The starting design is a 94-residue minibinder that lays one strand against the UPF0125 protein NCTC10465_00293 from Moraxellaceae. All structures and outcomes here are computed predictions, and none has been checked by experiment.

Target: MITVDIAFAPDSQTQLRLTLQLADNSRVIDAVNATGWQQQYPQIFSYSVGVFSHKLDWQSAINTGDRIEIYRPLTIDPQNKRKLLSKKSNR

Starting design: EIEYEDFDYKELVDKGLDDYDDVKKELEKYKELKITKKGKEYIIVLEPHKDKNGNPEILVRISPADDEKNPLLMIAVKNLGQLEDVLKYMEELQ

Predicted structure:
């Protein structure tokens, strides 16, 4: 088992944080799936990810002591997640 | 109004760099910056990155200086010109 921290600020008034225990060889995407945050923020998988001490992506392996951080685009209003899908198609 | 220390954020914003290699070169000088807002200090970390499509972006992490591991904002911007918009957004949070 590995133990990781994960943090996500979906809007200016919300900061979500969890400590997770995951199977060995888990990846960033496994950590996010374990949070359940995708239920309220289904666009979370379109965001960038990093680890406090170094860069990662969604398929990167994670280790005990890692702190996963999810970065949203500046122009996204958290209350308008459906509009994000429309804006993404306009890119 | 946000007060800048040790580094001139306005100089970074005015450059408005949007090319990955140019941004990376510039940010080698400004990896971690401190600002003061309403008497409270914050740490801003700027990290050059590429999004899932390979396009340049900059990861912006803002945290209280006394609680750096608990960031208040984690936002990806497309270029250094957008840094001012992030700082204004932070100012409006209060």
């Amino acid at each position: 088992m590995i133990t990781v921290d994960i943090a996500f600020a979906p809007d200016s008034q919300t900061q979500l944080r969890l400590t997770l225990q995951l199977a060995d060889n888990s990846r960033v995407i496994d950590a996010v799936n374990a949070t359940g945050w995708q239920q309220q923020y289904p666009q979370i998988f379109s965001y960038s990810v990093g680890v406090f001490s170094h860069k990662l992506d969604w398929q990167s392996a994670i280790n005990t002591g890692d702190r996963i951080e999810i970065y949203r685009p500046l122009t996204i209003d958290p209350q308008n997640k459906r509009k994000l899908l429309s804006k993404k198609s306009n890119r | 109004e946000i007060e800048y220390e040790d580094f001139d954020y306005k100089e970074l914003v005015d450059k408005g760099l949007d090319d990955y290699d140019d941004v990376k070169k510039e940010l080698e000088k400004y990896k971690e910056l401190k600002i003061t807002k309403k008497g409270k200090e914050y740490i801003i970390v700027l990290e050059p990155h590429k999004d899932k499509n390979g396009n340049p972006e900059i990861l912006v992490r803002i945290s209280p200086a006394d609680d750096e591991k608990n960031p208040l904002l984690m936002i990806a911007v497309k270029n250094l010109g957008q840094l001012e918009d992030v700082l204004k957004y932070m100012e409006e949070l209060q």

On the binder's fourth strand, M74 and A76 pair backbone to backbone with target R72, and A76 also with target L74. The M74 side chain nestles among target A7, F8, A9, E69 and Y71. From the third strand, binder E57 hydrogen-bonds to target S48, L59 rests on target Y71, and R61 forms a salt bridge with target E69. The binder's third helix meets target S12, R72 and L74.

## Variant 1: L59E/K69L/A76G

L59E/K69L/A76G is predicted to give a far poorer binder than the start, which remains the running best. No reliable pose emerges. Putting a charge against target Y71 or a flexible glycine in the pairing strand could be costly, but the three replacements cannot be separated.

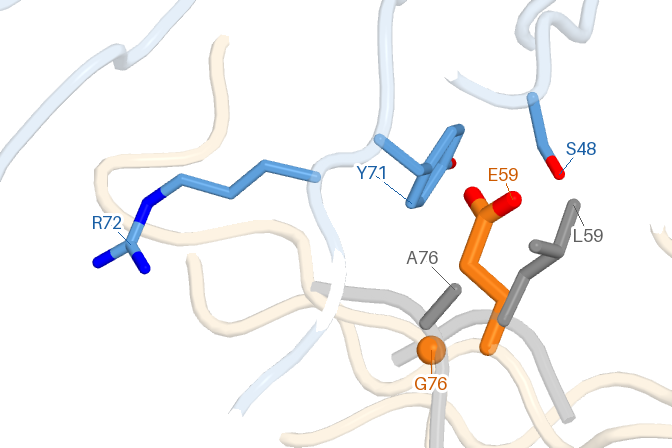
A76G and L59E, overlaid on the earlier pose near target S48, Y71 and R72, with old side chains gray, new ones orange and target residues blue. Throughout, dashed lines are the polar contacts of just the one model drawn; the text follows the consensus of the predictions, so the two can differ.

## Variant 2: K78E

What K78E does to predicted binding is strengthen it greatly, and the variant becomes the running best. Neither side chain at this loop position touches the target steadily, so direct contacts do not explain the gain. Elsewhere, binder E57 and L59 pick up contacts with target K55. One possibility is that a more negative binder suits this lysine- and arginine-rich face.

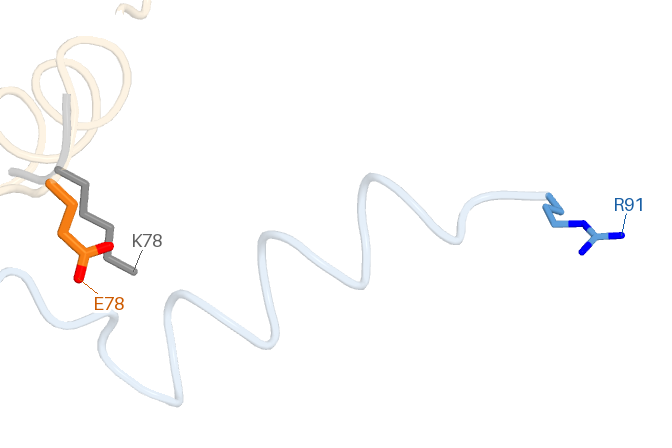
K78E, shown with target R91.

## Variant 3: V45I/L72D/I75R

V45I/L72D/I75R appears detrimental to modelled binding and is dropped. Binder position 45 still only grazes target S53, while D72 trades packing against target Q15 for a salt bridge with R17. Binder R75 reaches the backbone of target A9, but leaves target L74 and brings a positive charge close to R72. That repulsion may contribute to the loss.

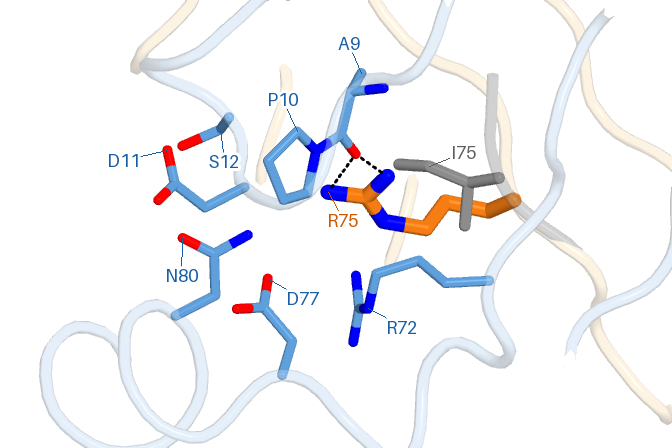
I75R among target A9, S12, R72 and their neighbours.

## Variant 4: A76E

A76E against the running best: a large predicted advantage to the running best. The glutamate keeps alanine's backbone bonds to target R72 and L74 and adds a hydrogen bond to target S48, which binder E57 loses. Binder E92 also loses a backbone bond to target Q13. These modest changes do not clearly explain so large a drop.

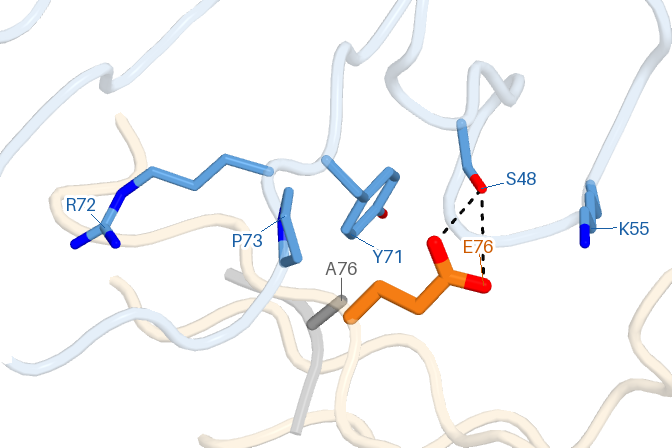
A76E near target S48, K55, Y71, R72 and P73.

## Variant 5: M74H

M74H is expected to make a far poorer binder than the running best. Methionine lies among target A7, F8, E69 and Y71; with histidine, the complex has no dependable pose. A rigid, polar ring probably fits this largely nonpolar patch less well than a flexible hydrophobic chain.

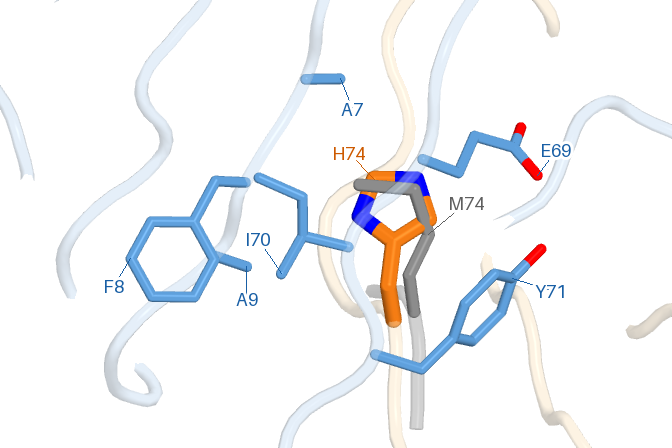
M74H beside target A7, F8, A9, E69, I70 and Y71.

## Variant 6: K69E

K69E weakens predicted binding sharply. The glutamate forms a salt bridge with target R17 but gives up lysine's packing against target R67. The pose shifts, and binder E57 and L59 let go of target K55. The new attraction may draw the binder away from a better overall fit.

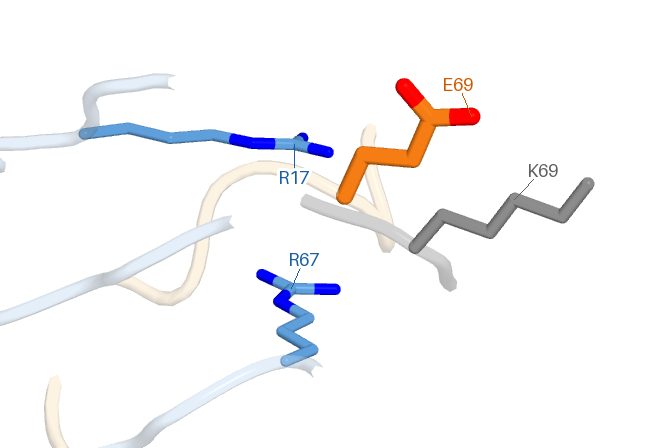
K69E with target R17 and R67.

## Variant 7: H49N/M74I/I75Y

H49N/M74I/I75Y appears highly detrimental to computed binding. Binder N49 and Y75 keep their predecessors' partners, but I74 loses the contact with target E69 and the backbone pairing with target R72. A branched side chain may sit badly there, although this variant does not isolate it.

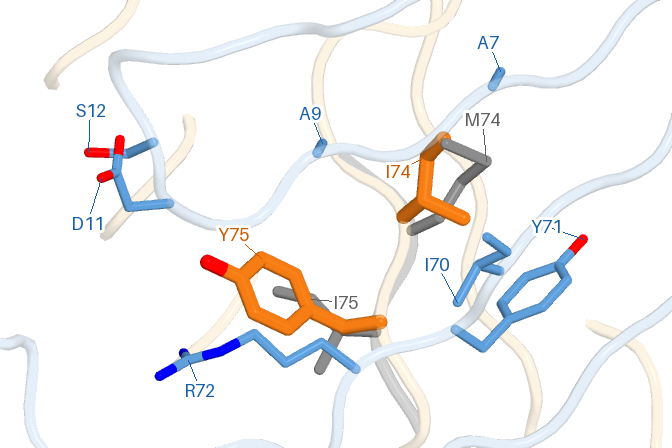
M74I and I75Y near target A7, A9, S12, Y71 and R72.

## Variant 8: E57Q

Between E57Q and the running best, the predicted advantage goes to the running best. Glutamine preserves the hydrogen bond to target S48 but cannot form the salt bridge with target K55. Since the two side chains are similar in size, the missing charge is the likely cause.

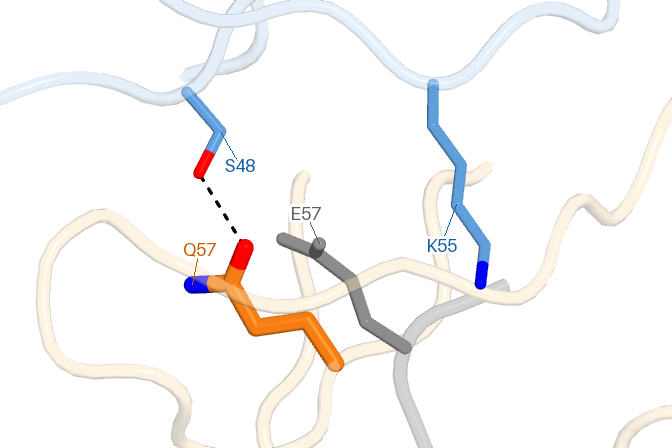
E57Q with target S48 and K55.

## Variant 9: K69D/L72Y/V77F

With K69D/L72Y/V77F, the binder is predicted to be far poorer than the running best. Binder D69 swaps a backbone bond and packing with target R67 for a salt bridge. Y72 loses leucine's packing against target Q15, while F77 stays on target L74. The lost close fit may outweigh the new charge pair, but no single replacement can be blamed.

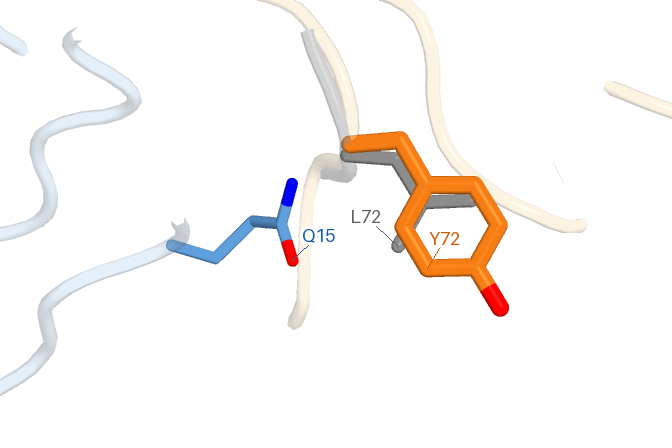
L72Y beside target Q15.

## Variant 10: E68L/N70Q/M74G

What E68L/N70Q/M74G does to modelled binding is weaken it greatly. Binder L68 only brushes target R67, and Q70 loses asparagine's hydrogen bond to target R17. G74 still pairs with target R72 but sheds all of methionine's packing, suggesting that backbone pairing is not enough, though the other replacements may share the cost.

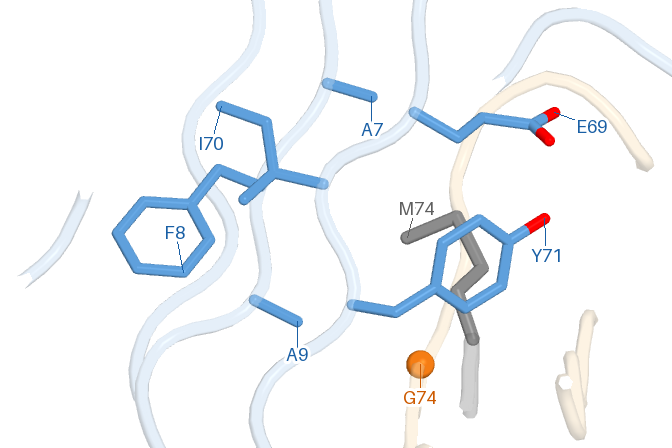
M74G beside target A7, F8, A9, E69, I70 and Y71.

## Variant 11: K52D

K52D appears strongly detrimental to predicted binding. The lysine has no lasting target contact, whereas aspartate forms a salt bridge with target K55. Meanwhile, binder A76 and Y89 lose their contacts with target L74, so the new pair may come at the expense of the fit elsewhere.

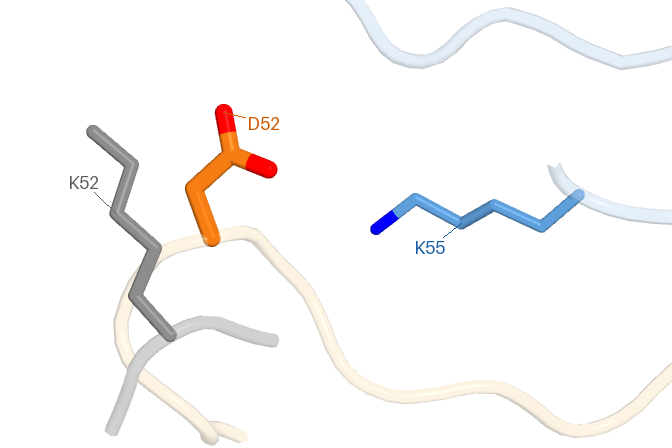
K52D with target K55.

## Variant 12: E57F/R61K/L72K

E57F/R61K/L72K versus the running best: a wide computed advantage to the running best. The variant cannot be placed confidently, so its contacts are unknown. Phenylalanine removes the charge that pairs with target K55, and the lysines replace the partners of target E69 and Q15. Any of these could matter.

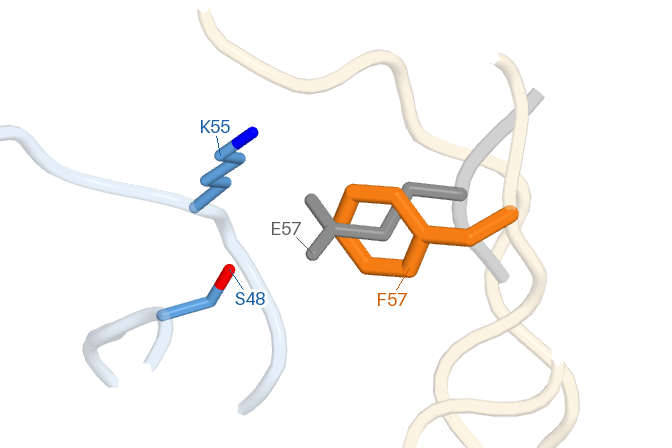
E57F, overlaid on the earlier pose near target S48 and K55.

## Variant 13: Y89F

Y89F is predicted to make a far poorer binder than the running best. Tyrosine rests on target L74 and hydrogen-bonds to the backbone of target T75. Without the hydroxyl, the ring lies against target S12 and N80 instead, which suggests that this helix position needs a polar tip.

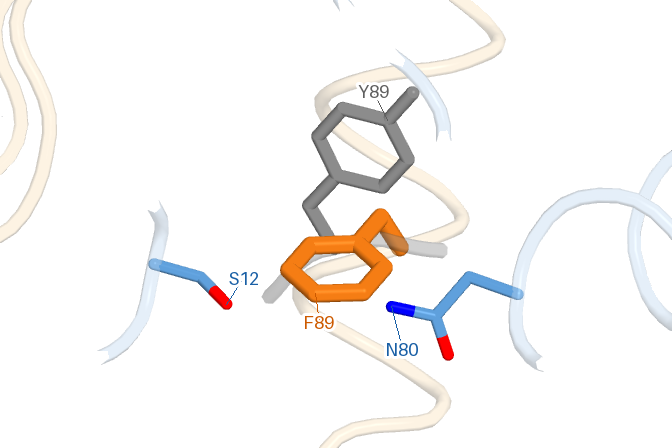
Y89F near target S12 and N80, with the old binder overlaid on the new pose.

## Variant 14: E57T

E57T greatly weakens expected binding. Threonine holds neither target S48 nor K55, and binder H49 and L59 also come away from K55. Being shorter as well as uncharged may explain why it costs more than glutamine.

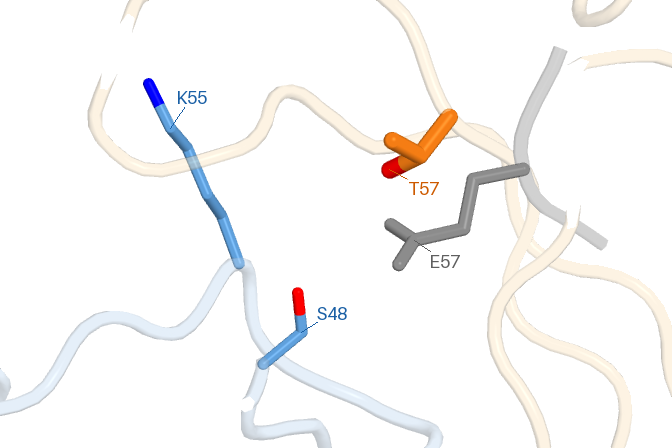
E57T with target S48 and K55.

## Variant 15: Y89E

Y89E appears beneficial to predicted binding and joins K78E in the running best. Glutamate exchanges tyrosine's contacts with target L74 and T75 for a salt bridge with target R72. Taken with Y89F, this suggests that a polar interaction matters more here than an aromatic ring.

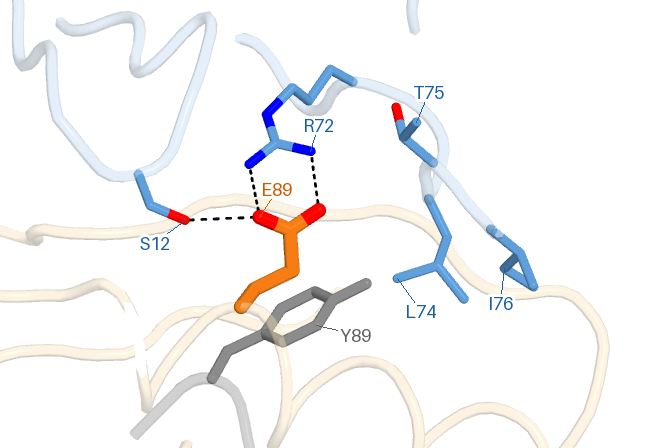
Y89E among target S12, R72, L74, T75 and I76.

## Variant 16: E47N/A76E/V77I

E47N/A76E/V77I against the running best: the predicted advantage goes to the variant, and all three replacements are kept. Binder N47 adds a hydrogen bond to target S53, I77 stays on target L74, and E76 again takes over target S48 from binder E57. A76E alone fares far worse in variant 4, so its effect may depend on context. Removing the charge at binder position 47 could make another acid tolerable, but Y89E is now present too, and the contributions are not separated.

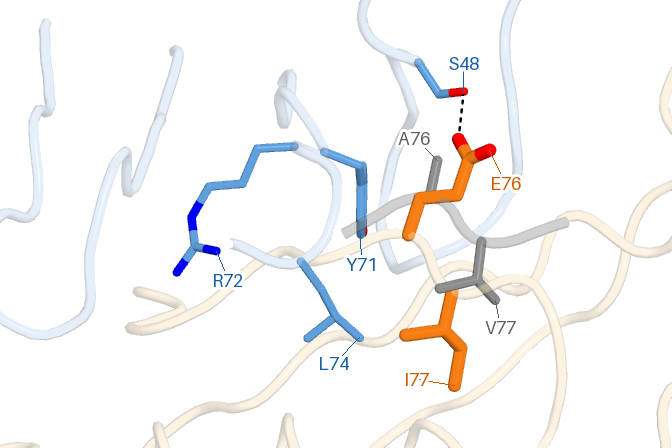
A76E and V77I near target S48, Y71, R72 and L74.

## What this target wants

The best design overall is E47N/A76E/V77I/K78E/Y89E, which has a confidently modelled interface and is predicted to bind far better than the start.

Final design: EIEYEDFDYKELVDKGLDDYDDVKKELEKYKELKITKKGKEYIIVLNPHKDKNGNPEILVRISPADDEKNPLLMIEIENLGQLEDVLKEMEELQ

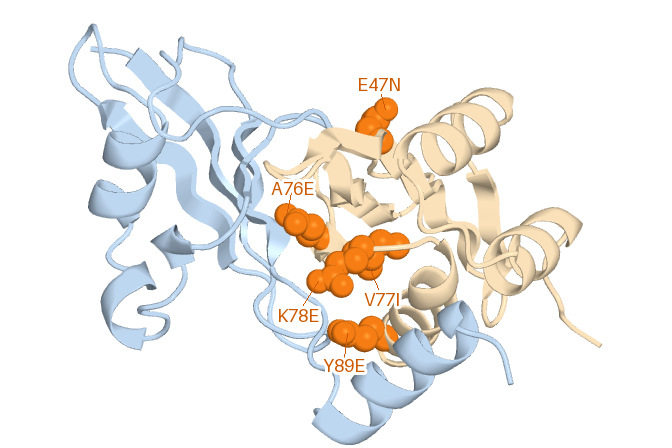
The final complex, with the target pale blue, the binder pale orange and side chains that differ from the start as orange spheres.

The predictions favor a binder strand paired with target R72, with methionine at binder position 74 covering the patch around target A7, F8 and Y71, and aliphatic side chains at binder 75 and 77 against target L74. Around that core, they favor glutamates at binder 57 and 89 for target K55 and R72, and another at 78 despite its lack of steady contact. The best design also keeps binder R61 for target E69 and K69 against target R67.

They disfavor histidine at binder 74, neutral replacements at 57, phenylalanine at 89, and acids at 52 or 69. Glutamate at 76 is supported only in combination. A new salt bridge is no guarantee of better predicted binding, so each should be weighed against the contacts it displaces.